# Recognition of a PaaI family thioesterase by a helical minibinder

The site considered here, on a PaaI family thioesterase from Rhizobium sp. TH135, poses a problem of mixed chemistry. Nonpolar side chains from helix, strand and loop lie among polar groups, so a partner must cover the former while compensating the latter for any water it displaces. The starting binder is a 67-residue protein with two helices.

Target sequence: MADLLPFELQPPILGQITLTASPTDDFHNLVGTVHGGWIMTMLDTAMALAAQTTLAAGEACMSHETSAKFVKPVRSNAGPVTITGRVISRGRSLITLDGQVQDQNGKLLAHGTSTCVVMAV

Starting binder sequence: SDKQELLLELLLIFQAMQRAMRFFARLMKRAGGGDEEDEEEVKEALQAIQRMQREFQEMFQEFVEAD

Folding the sequences together gives this model.
């Protein structure tokens, strides 16, 4: 049996990723609000995957810095959230990204930024 | 659906690459000492990343065909 993923990936486009997730039945939600680590993981995943879509054959990237700002609590039973990751710029060796977590009504719950370093592989 | 399976495969390869990249980063911190075992592990990790990157790009191209 395949492992269950905590989110679903929407069809990606170059430099832009959309994930959907329902923060229910996650063991991180013991007190009714979603653990900040889960939110940070979702943002980092969306941004890193967005960076990945811009890499050529023979390139890889490593996250150099990731940060997030938590705007509002994410309730564990509030329904699905949308996590987006977007490449802001891609230079020769550095990719700059932002991301957001939004509720069903488009209300911002969290946002973040990340940088990734491109390396030859 | 076939599309959903492809999306899942893409995500699984990405997650495997993320794990491999983290492992590679840890190896690079240790490898400064010139240990042959560390150097071989670095080479193996890099080769795994290269293979997964090719697989990722091949699968991703189905979603972003020529504009």
């Amino acid at each position: 049996m395949a492992d269950l993923l905590p989110f679903e990936l929407q069809p990606p486009i170059l430099g832009q990723i959309t994930l959907t997730a329902s923060p229910t039945d996650d063991f991180h939600n013991l007190v009714g609000t979603v653990h900040g680590g889960w939110i940070m993981t979702m943002l980092d995943t969306a941004m890193a995957l967005a960076a990945q879509t811009t890499l050529a054959a023979g390139e890889a990237c490593m996250s150099h810095e990731t940060s997030a700002k938590f705007v509002k609590p994410v309730r564990s039973n509030a329904g699905p959230v949308t996590i987006t990751g977007r490449v802001i710029s891609r230079g020769r060796s550095l990719i700059t990204l932002d991301g957001q977590v939004q509720d069903q009504n488009g209300k911002l719950l969290a946002h973040g930024t990340s940088t990734c370093v491109v390396m030859a592989v | 659906s076939d599309k959903q399976e492809l999306l899942l495969e893409l995500l699984l390869i990405f997650q495997a690459m993320q794990r491999a990249m983290r492992f590679f980063a840890r190896l690079m911190k240790r490898a400064g000492g010139g240990d042959e075992e560390d150097e071989e592990e670095v080479k193996e990790a890099l080769q795994a990343i290269q293979r997964m990157q090719r697989e990722f790009q091949e699968m991703f191209q189905e979603f972003v065909e020529a504009d």

All structures and binding effects described here are computed predictions, and none has been measured. Each variant is made from the incumbent, the best design up to that point, and compared with it.

## The proline loop and the target helix

Relative to the starting design, F63L is predicted to strengthen the association with the target. Binder position 63, near the end of helix 2, rests against target P12 as either phenylalanine or leucine, and elsewhere binder L7 loses contact with target Q10. No new contact explains the gain, although the smaller side chain may fit more easily beside the proline ring. F63L is carried forward.

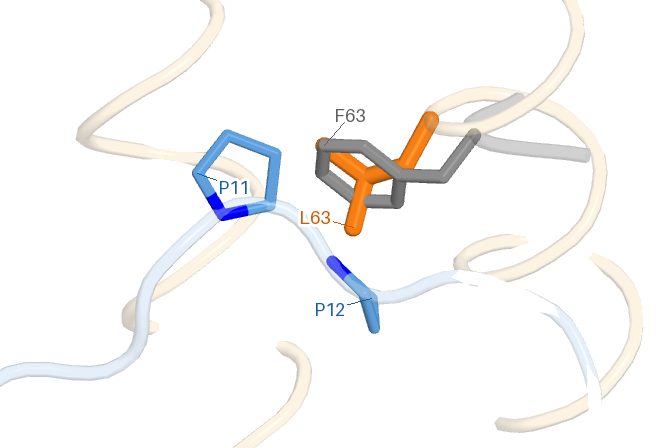
F63L beside target P11 and P12, with the old side chain in gray, the new one in orange and target residues in blue. The close-ups each come from a single predicted structure, whose polar contacts are dashed; some don't hold up in repeat predictions, and the text doesn't count them.

With M21V/R54V/F56L, the binder is expected to hold the target far less firmly. In helix 1, binder M21 spans target A60, M62 and M119, whereas valine reaches only M62. In helix 2, binder F56 lies against target L49, Q52 and T53, whereas leucine keeps only Q52. Binder R54 has just a glancing contact with target A57 to lose. The pose shifts, and binder M17 parts from target Q52. Reduced packing at positions 21 and 56 is a plausible cause, but their shares cannot be separated. The incumbent stays.

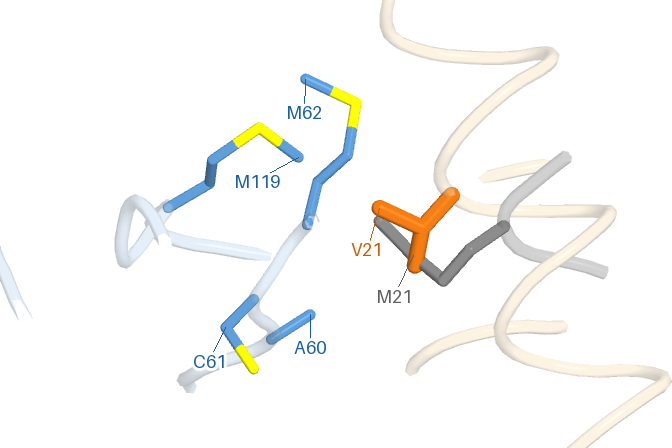
M21V with target A60, C61, M62 and M119.

The F56Q variant appears, by prediction, to bind much less strongly than the incumbent. Phenylalanine covers L49, Q52 and T53 on the target helix, but with glutamine the binder cannot be placed reliably, so no new contacts can be described. A flexible amide is costly to remove from water and probably replaces the broad nonpolar ring poorly. F56 is retained.

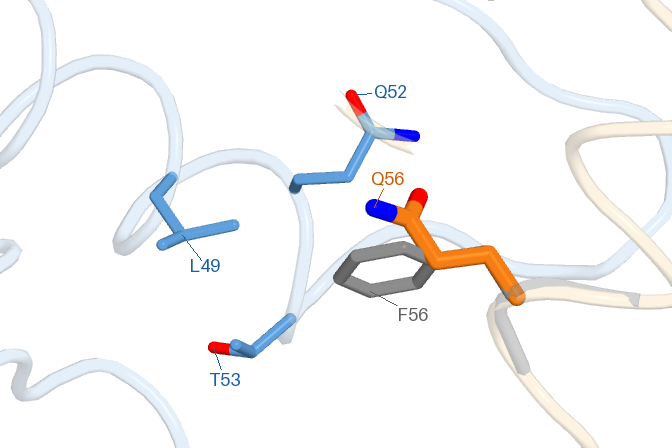
F56Q laid onto the incumbent's pose, with target L49, Q52 and T53.

## The target's termini and the contacts of binder helix 2

For the L8M/L10Y/L11F variant, the computed strength of binding shrinks sharply. All three substitutions lie early in helix 1. Methionine at position 8 loses the contact with target A2, while tyrosine at 10 settles against target P12, which leucine only grazes. Phenylalanine at 11 keeps target F7 but exchanges L5 and L9 for T45 and L49. Binder F56 also loses target T53, and binder F60 loses target L14, suggesting that the added bulk disturbs the seating of helix 2. None of the three is kept.

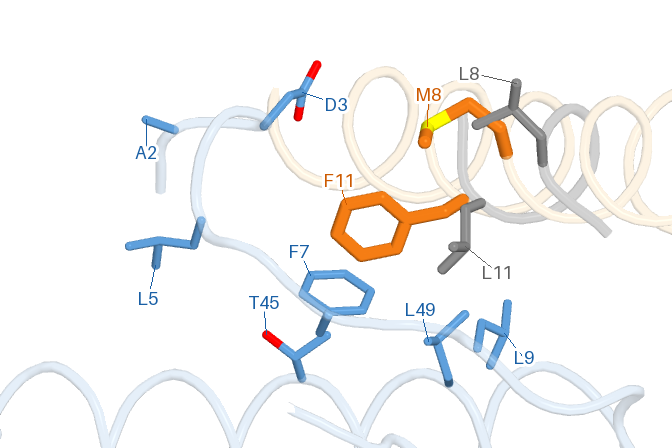
L11F and L8M with target A2, D3, L5, F7, L9, T45 and L49.

In the case of F56H, predicted binding goes down steeply. The packing against target L49, Q52 and T53 again gives way to a complex with no dependable geometry. Histidine is flat and aromatic but smaller and more polar than phenylalanine, so a ring alone seems insufficient. The incumbent is unchanged.

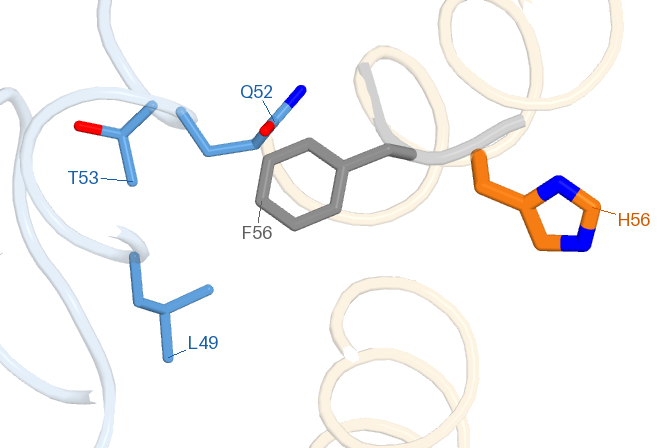
F56H superimposed on the incumbent's pose, beside target L49, Q52 and T53.

If the binder is given L46K, it is expected to bind the target better. This helix 2 position touches V121, the last residue of the target chain, both before and after, while binder L8 loses its contact with target A2. Lysine can pack through its methylene groups and leave its charge in water, which may suit the rim of an interface, but the contacts do not establish a cause. L46K joins F63L in the incumbent.

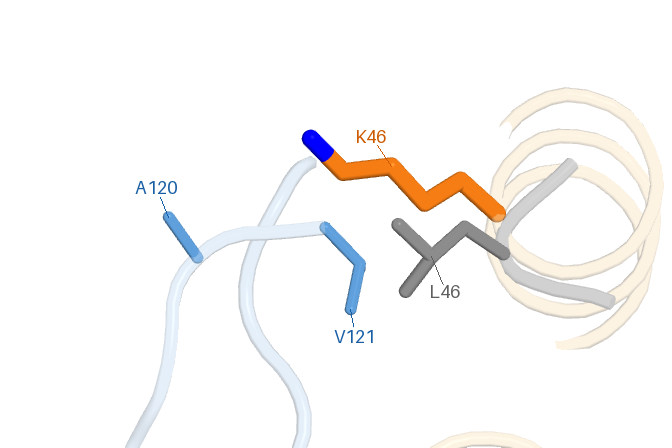
L46K with target A120 and V121.

Compared with the incumbent, F56N greatly weakens the modelled association. The ring that covers target L49, Q52 and T53 is gone, and no trustworthy pose emerges. Asparagine is both short and polar, and its result supports the inference that this patch needs a large hydrophobic partner. The variant is set aside.

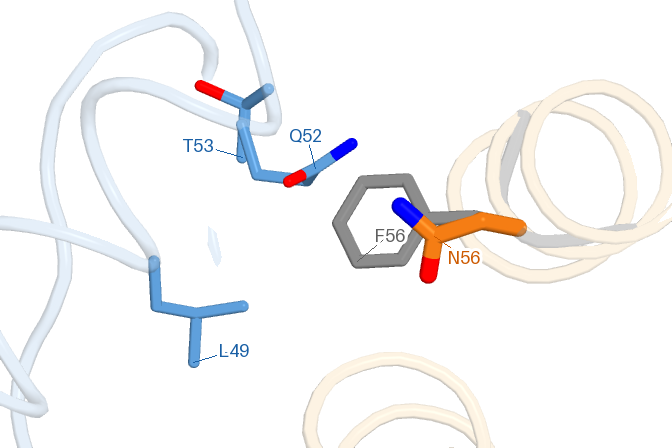
F56N placed on the incumbent's pose, with target L49, Q52 and T53.

With L63Y, the binder is predicted to hold the target much less firmly. Leucine touches target P12, whereas tyrosine touches both P11 and P12, and binder L7 gains P12 as well. The wider contact does not explain the loss. The ring may fit awkwardly, or its hydroxyl may be poorly solvated. L63 remains.

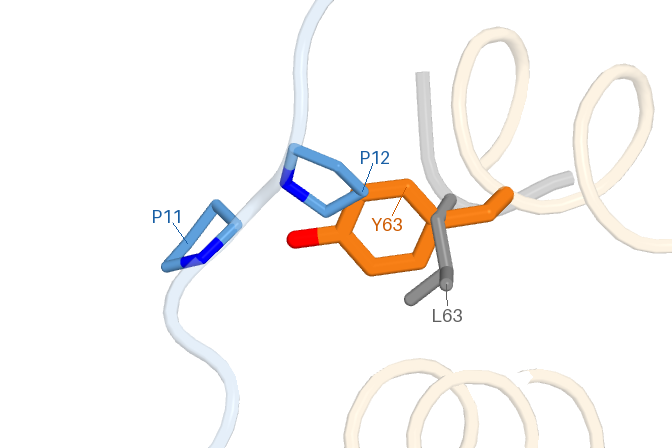
L63Y beside target P11 and P12.

## The face of binder helix 1

The L8D/Q18R/F24L variant seems, as modelled, to bind more strongly than the incumbent. Binder Q18 only brushes target A48 and Q52, but the longer, positively charged arginine forms a salt bridge with target D44. Leucine at position 24 preserves the contact with target M119, which binder M28 now also reaches. Position 8 has no lasting contact as either leucine or aspartate. The salt bridge is an attractive explanation, although no variant isolates it. All three substitutions are carried forward.

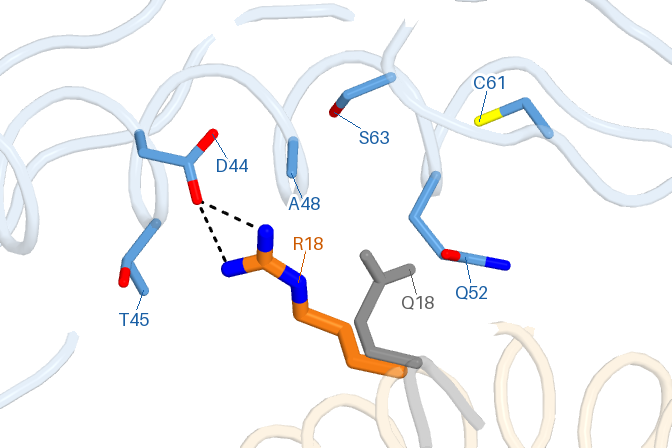
Q18R with target D44, T45, A48, Q52, C61 and S63.

For L7W/L11F/R54E, the predicted strength of binding declines. Binder L7 lies against target L9 and P11, while tryptophan leaves P11 and spreads across L5, F7, L9, L19 and L49. Phenylalanine at position 11 adds target L5, T45 and L49 to its contact with F7, and position 54 still only skims target A57. Binder R18 gains a hydrogen bond to target S63, but binder F60 loses target I13. Both variants containing L11F thus erode the packing of F60, which hints at crowding without singling out that substitution. The incumbent stands.

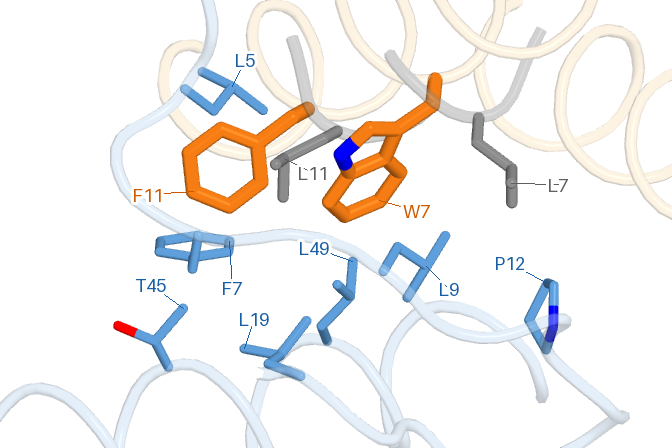
L7W and L11F with target L5, F7, L9, P12, L19, T45 and L49.

As for F14Q/Q50W/D67F, computed binding falls a long way. Binder F14 sits against target A48, L49 and Q52, which glutamine scarcely reaches. Tryptophan at position 50 still touches target V121 but forfeits the hydrogen bond to its backbone. At the binder's end, F67 covers target L9 through P12, where aspartate only grazes P11. This new packing apparently cannot offset the losses, which extend to contacts made by binder M17, M28 and K46. The variant is dropped.

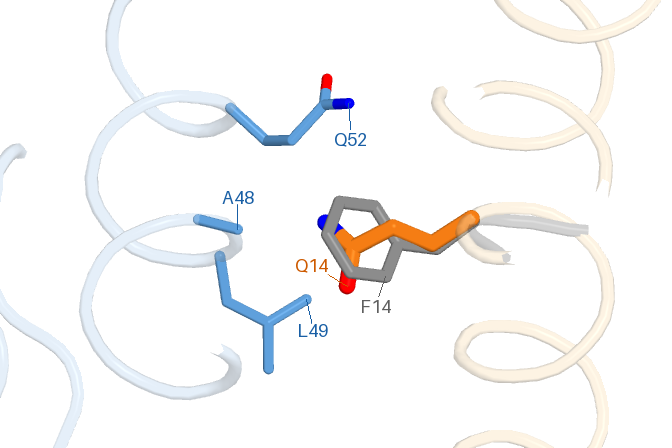
F14Q with target A48, L49 and Q52, the earlier binder laid onto the new pose.

Given Q4E, the binder is expected to bind about as well as before. Neither side chain at the start of helix 1 makes a persistent target contact, so the added charge probably stays in water. A hydrogen bond appears between binder R18 and target S63 without evident benefit. Q4 is kept.

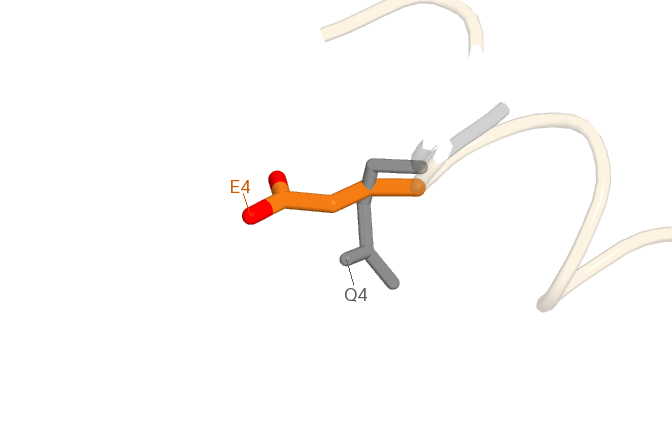
Q4E, with no target residue close enough to be drawn.

## The target's loops and strands

Relative to the incumbent, the reversion L63F weakens the predicted association. Phenylalanine adds target P11 to the P12 contact that leucine already makes. Leucine has now outperformed phenylalanine in two sequence backgrounds, and tyrosine in one, suggesting that fit matters more here than the amount of surface touched. L63 is retained.

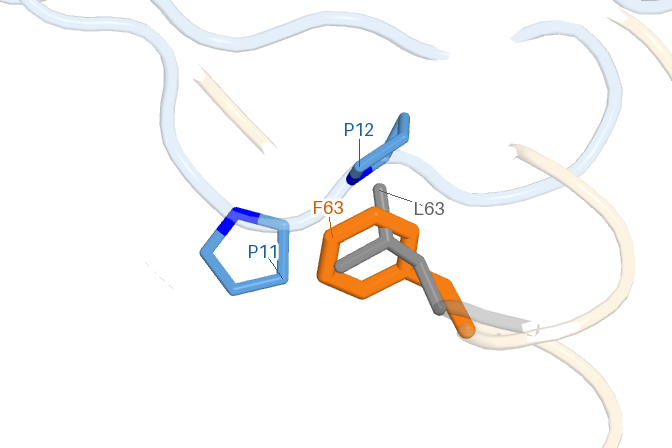
L63F beside target P11 and P12.

With M21V/M28V/Q53R, the modelled binder holds the target less firmly. Valine at position 21 keeps target A60, M62 and M119 this time, but valine at 28 loses M119. Binder Q53 hydrogen-bonds to target Q52 and the backbone of L55, whereas arginine gives up Q52 and bonds to the backbones of L55, A56 and E59. Binder M17, F56 and F60 lose target Q52, T53 and I13, respectively. The new hydrogen bonds may not repay the lost packing, though no single substitution can be blamed. None is adopted.

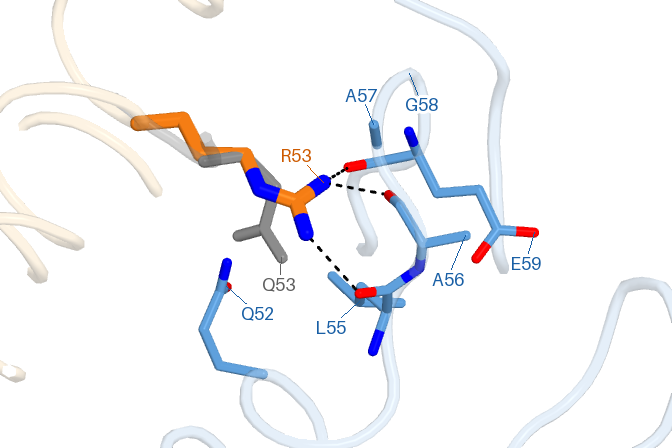
Q53R with target Q52, L55, A56, A57, G58 and E59.

The A25V variant appears in the prediction to bind about as strongly as the incumbent. Alanine and valine at this helix 1 position both touch target M62, and binder R18 again gains a hydrogen bond to target S63. There seems to be room for the extra methyl groups but little reward for them, and A25 stays.

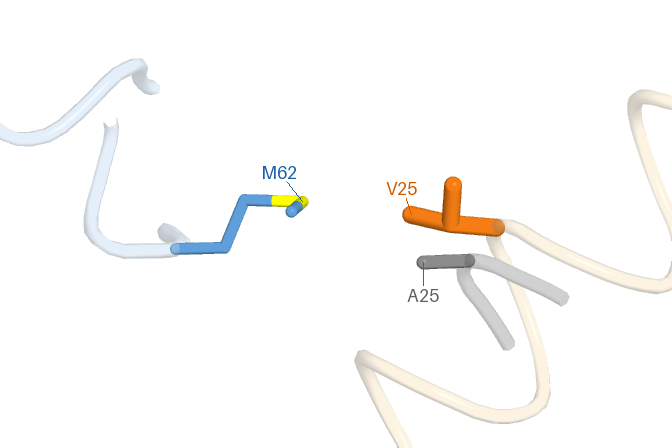
A25V beside target M62.

## The middle of helix 1 and the start of helix 2

For the F14L variant, the expected strength of binding drops greatly. Leucine keeps target A48 and L49 but no longer reaches Q52. Binder Q53 also loses its hydrogen bond to the backbone of target L55, and binder F56 loses target T53. Hydrophobicity alone is apparently not enough: the ring's reach may help seat both binder helices around target Q52. F14 is retained.

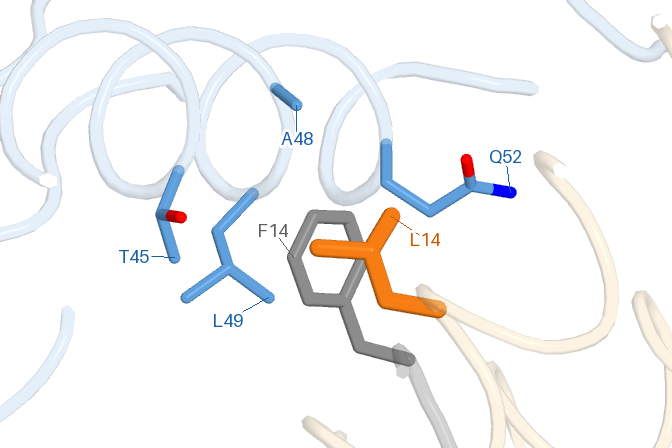
F14L with target T45, A48, L49 and Q52.

In the case of D38G, predicted binding stays roughly level. This position, early in helix 2, has no sustained contact with the target as either aspartate or glycine, which is consistent with the lack of effect. The substitution is not carried forward.

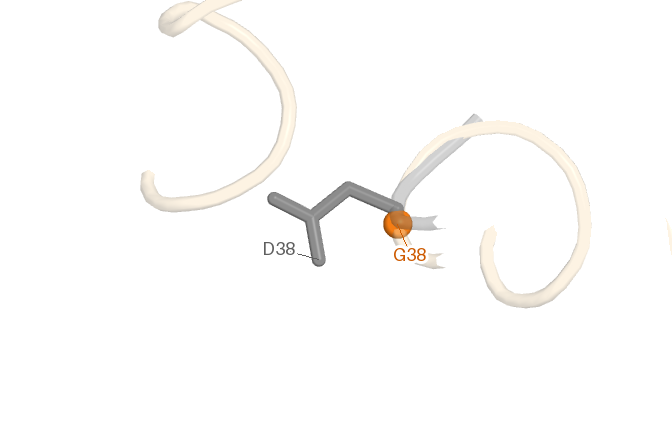
D38G, with no target residue near enough to be shown.

## The interface as a whole

The best design overall is L8D/Q18R/F24L/L46K/F63L. It is predicted to bind far better than the starting design, and its interface is modelled with confidence.

Final binder sequence: SDKQELLDELLLIFQAMRRAMRFLARLMKRAGGGDEEDEEEVKEAKQAIQRMQREFQEMFQELVEAD

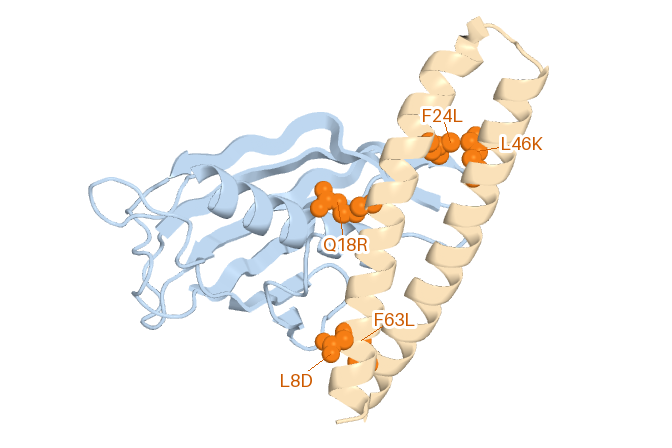
The final complex, with the target in pale blue, the binder in pale orange and the side chains that differ from the start as orange spheres.

The predictions favor, above all, phenylalanine at binder positions 14 and 56, together covering A48, L49, Q52 and T53 of the target helix. At position 63 they prefer leucine to an aromatic ring against target P12. Binder F60, which is never varied, extends the nonpolar surface over target P12, I13, L14 and T53.

Around this center, the favored design has leucines at binder positions 7 and 11 against the target's N-terminal loop, and nonpolar side chains at 21, 24, 25 and 28 over the patch formed by target A60, M62 and M119. Binder R18 pairs with target D44, and glutamines at 50 and 53 hydrogen-bond to the target backbone. Most of these choices are tested only in combination, whereas lysine at 46, beside target V121, is favored on its own.

The predictions argue against smaller or polar residues at binder positions 14 and 56, aromatic rings at 63 and, less conclusively, added bulk at 7, 10 and 11. The substitutions tried at 4, 25 and 38 make little difference. Extra contacts at the rim are not expected to help when they come at the expense of packing on the target helix and proline loop.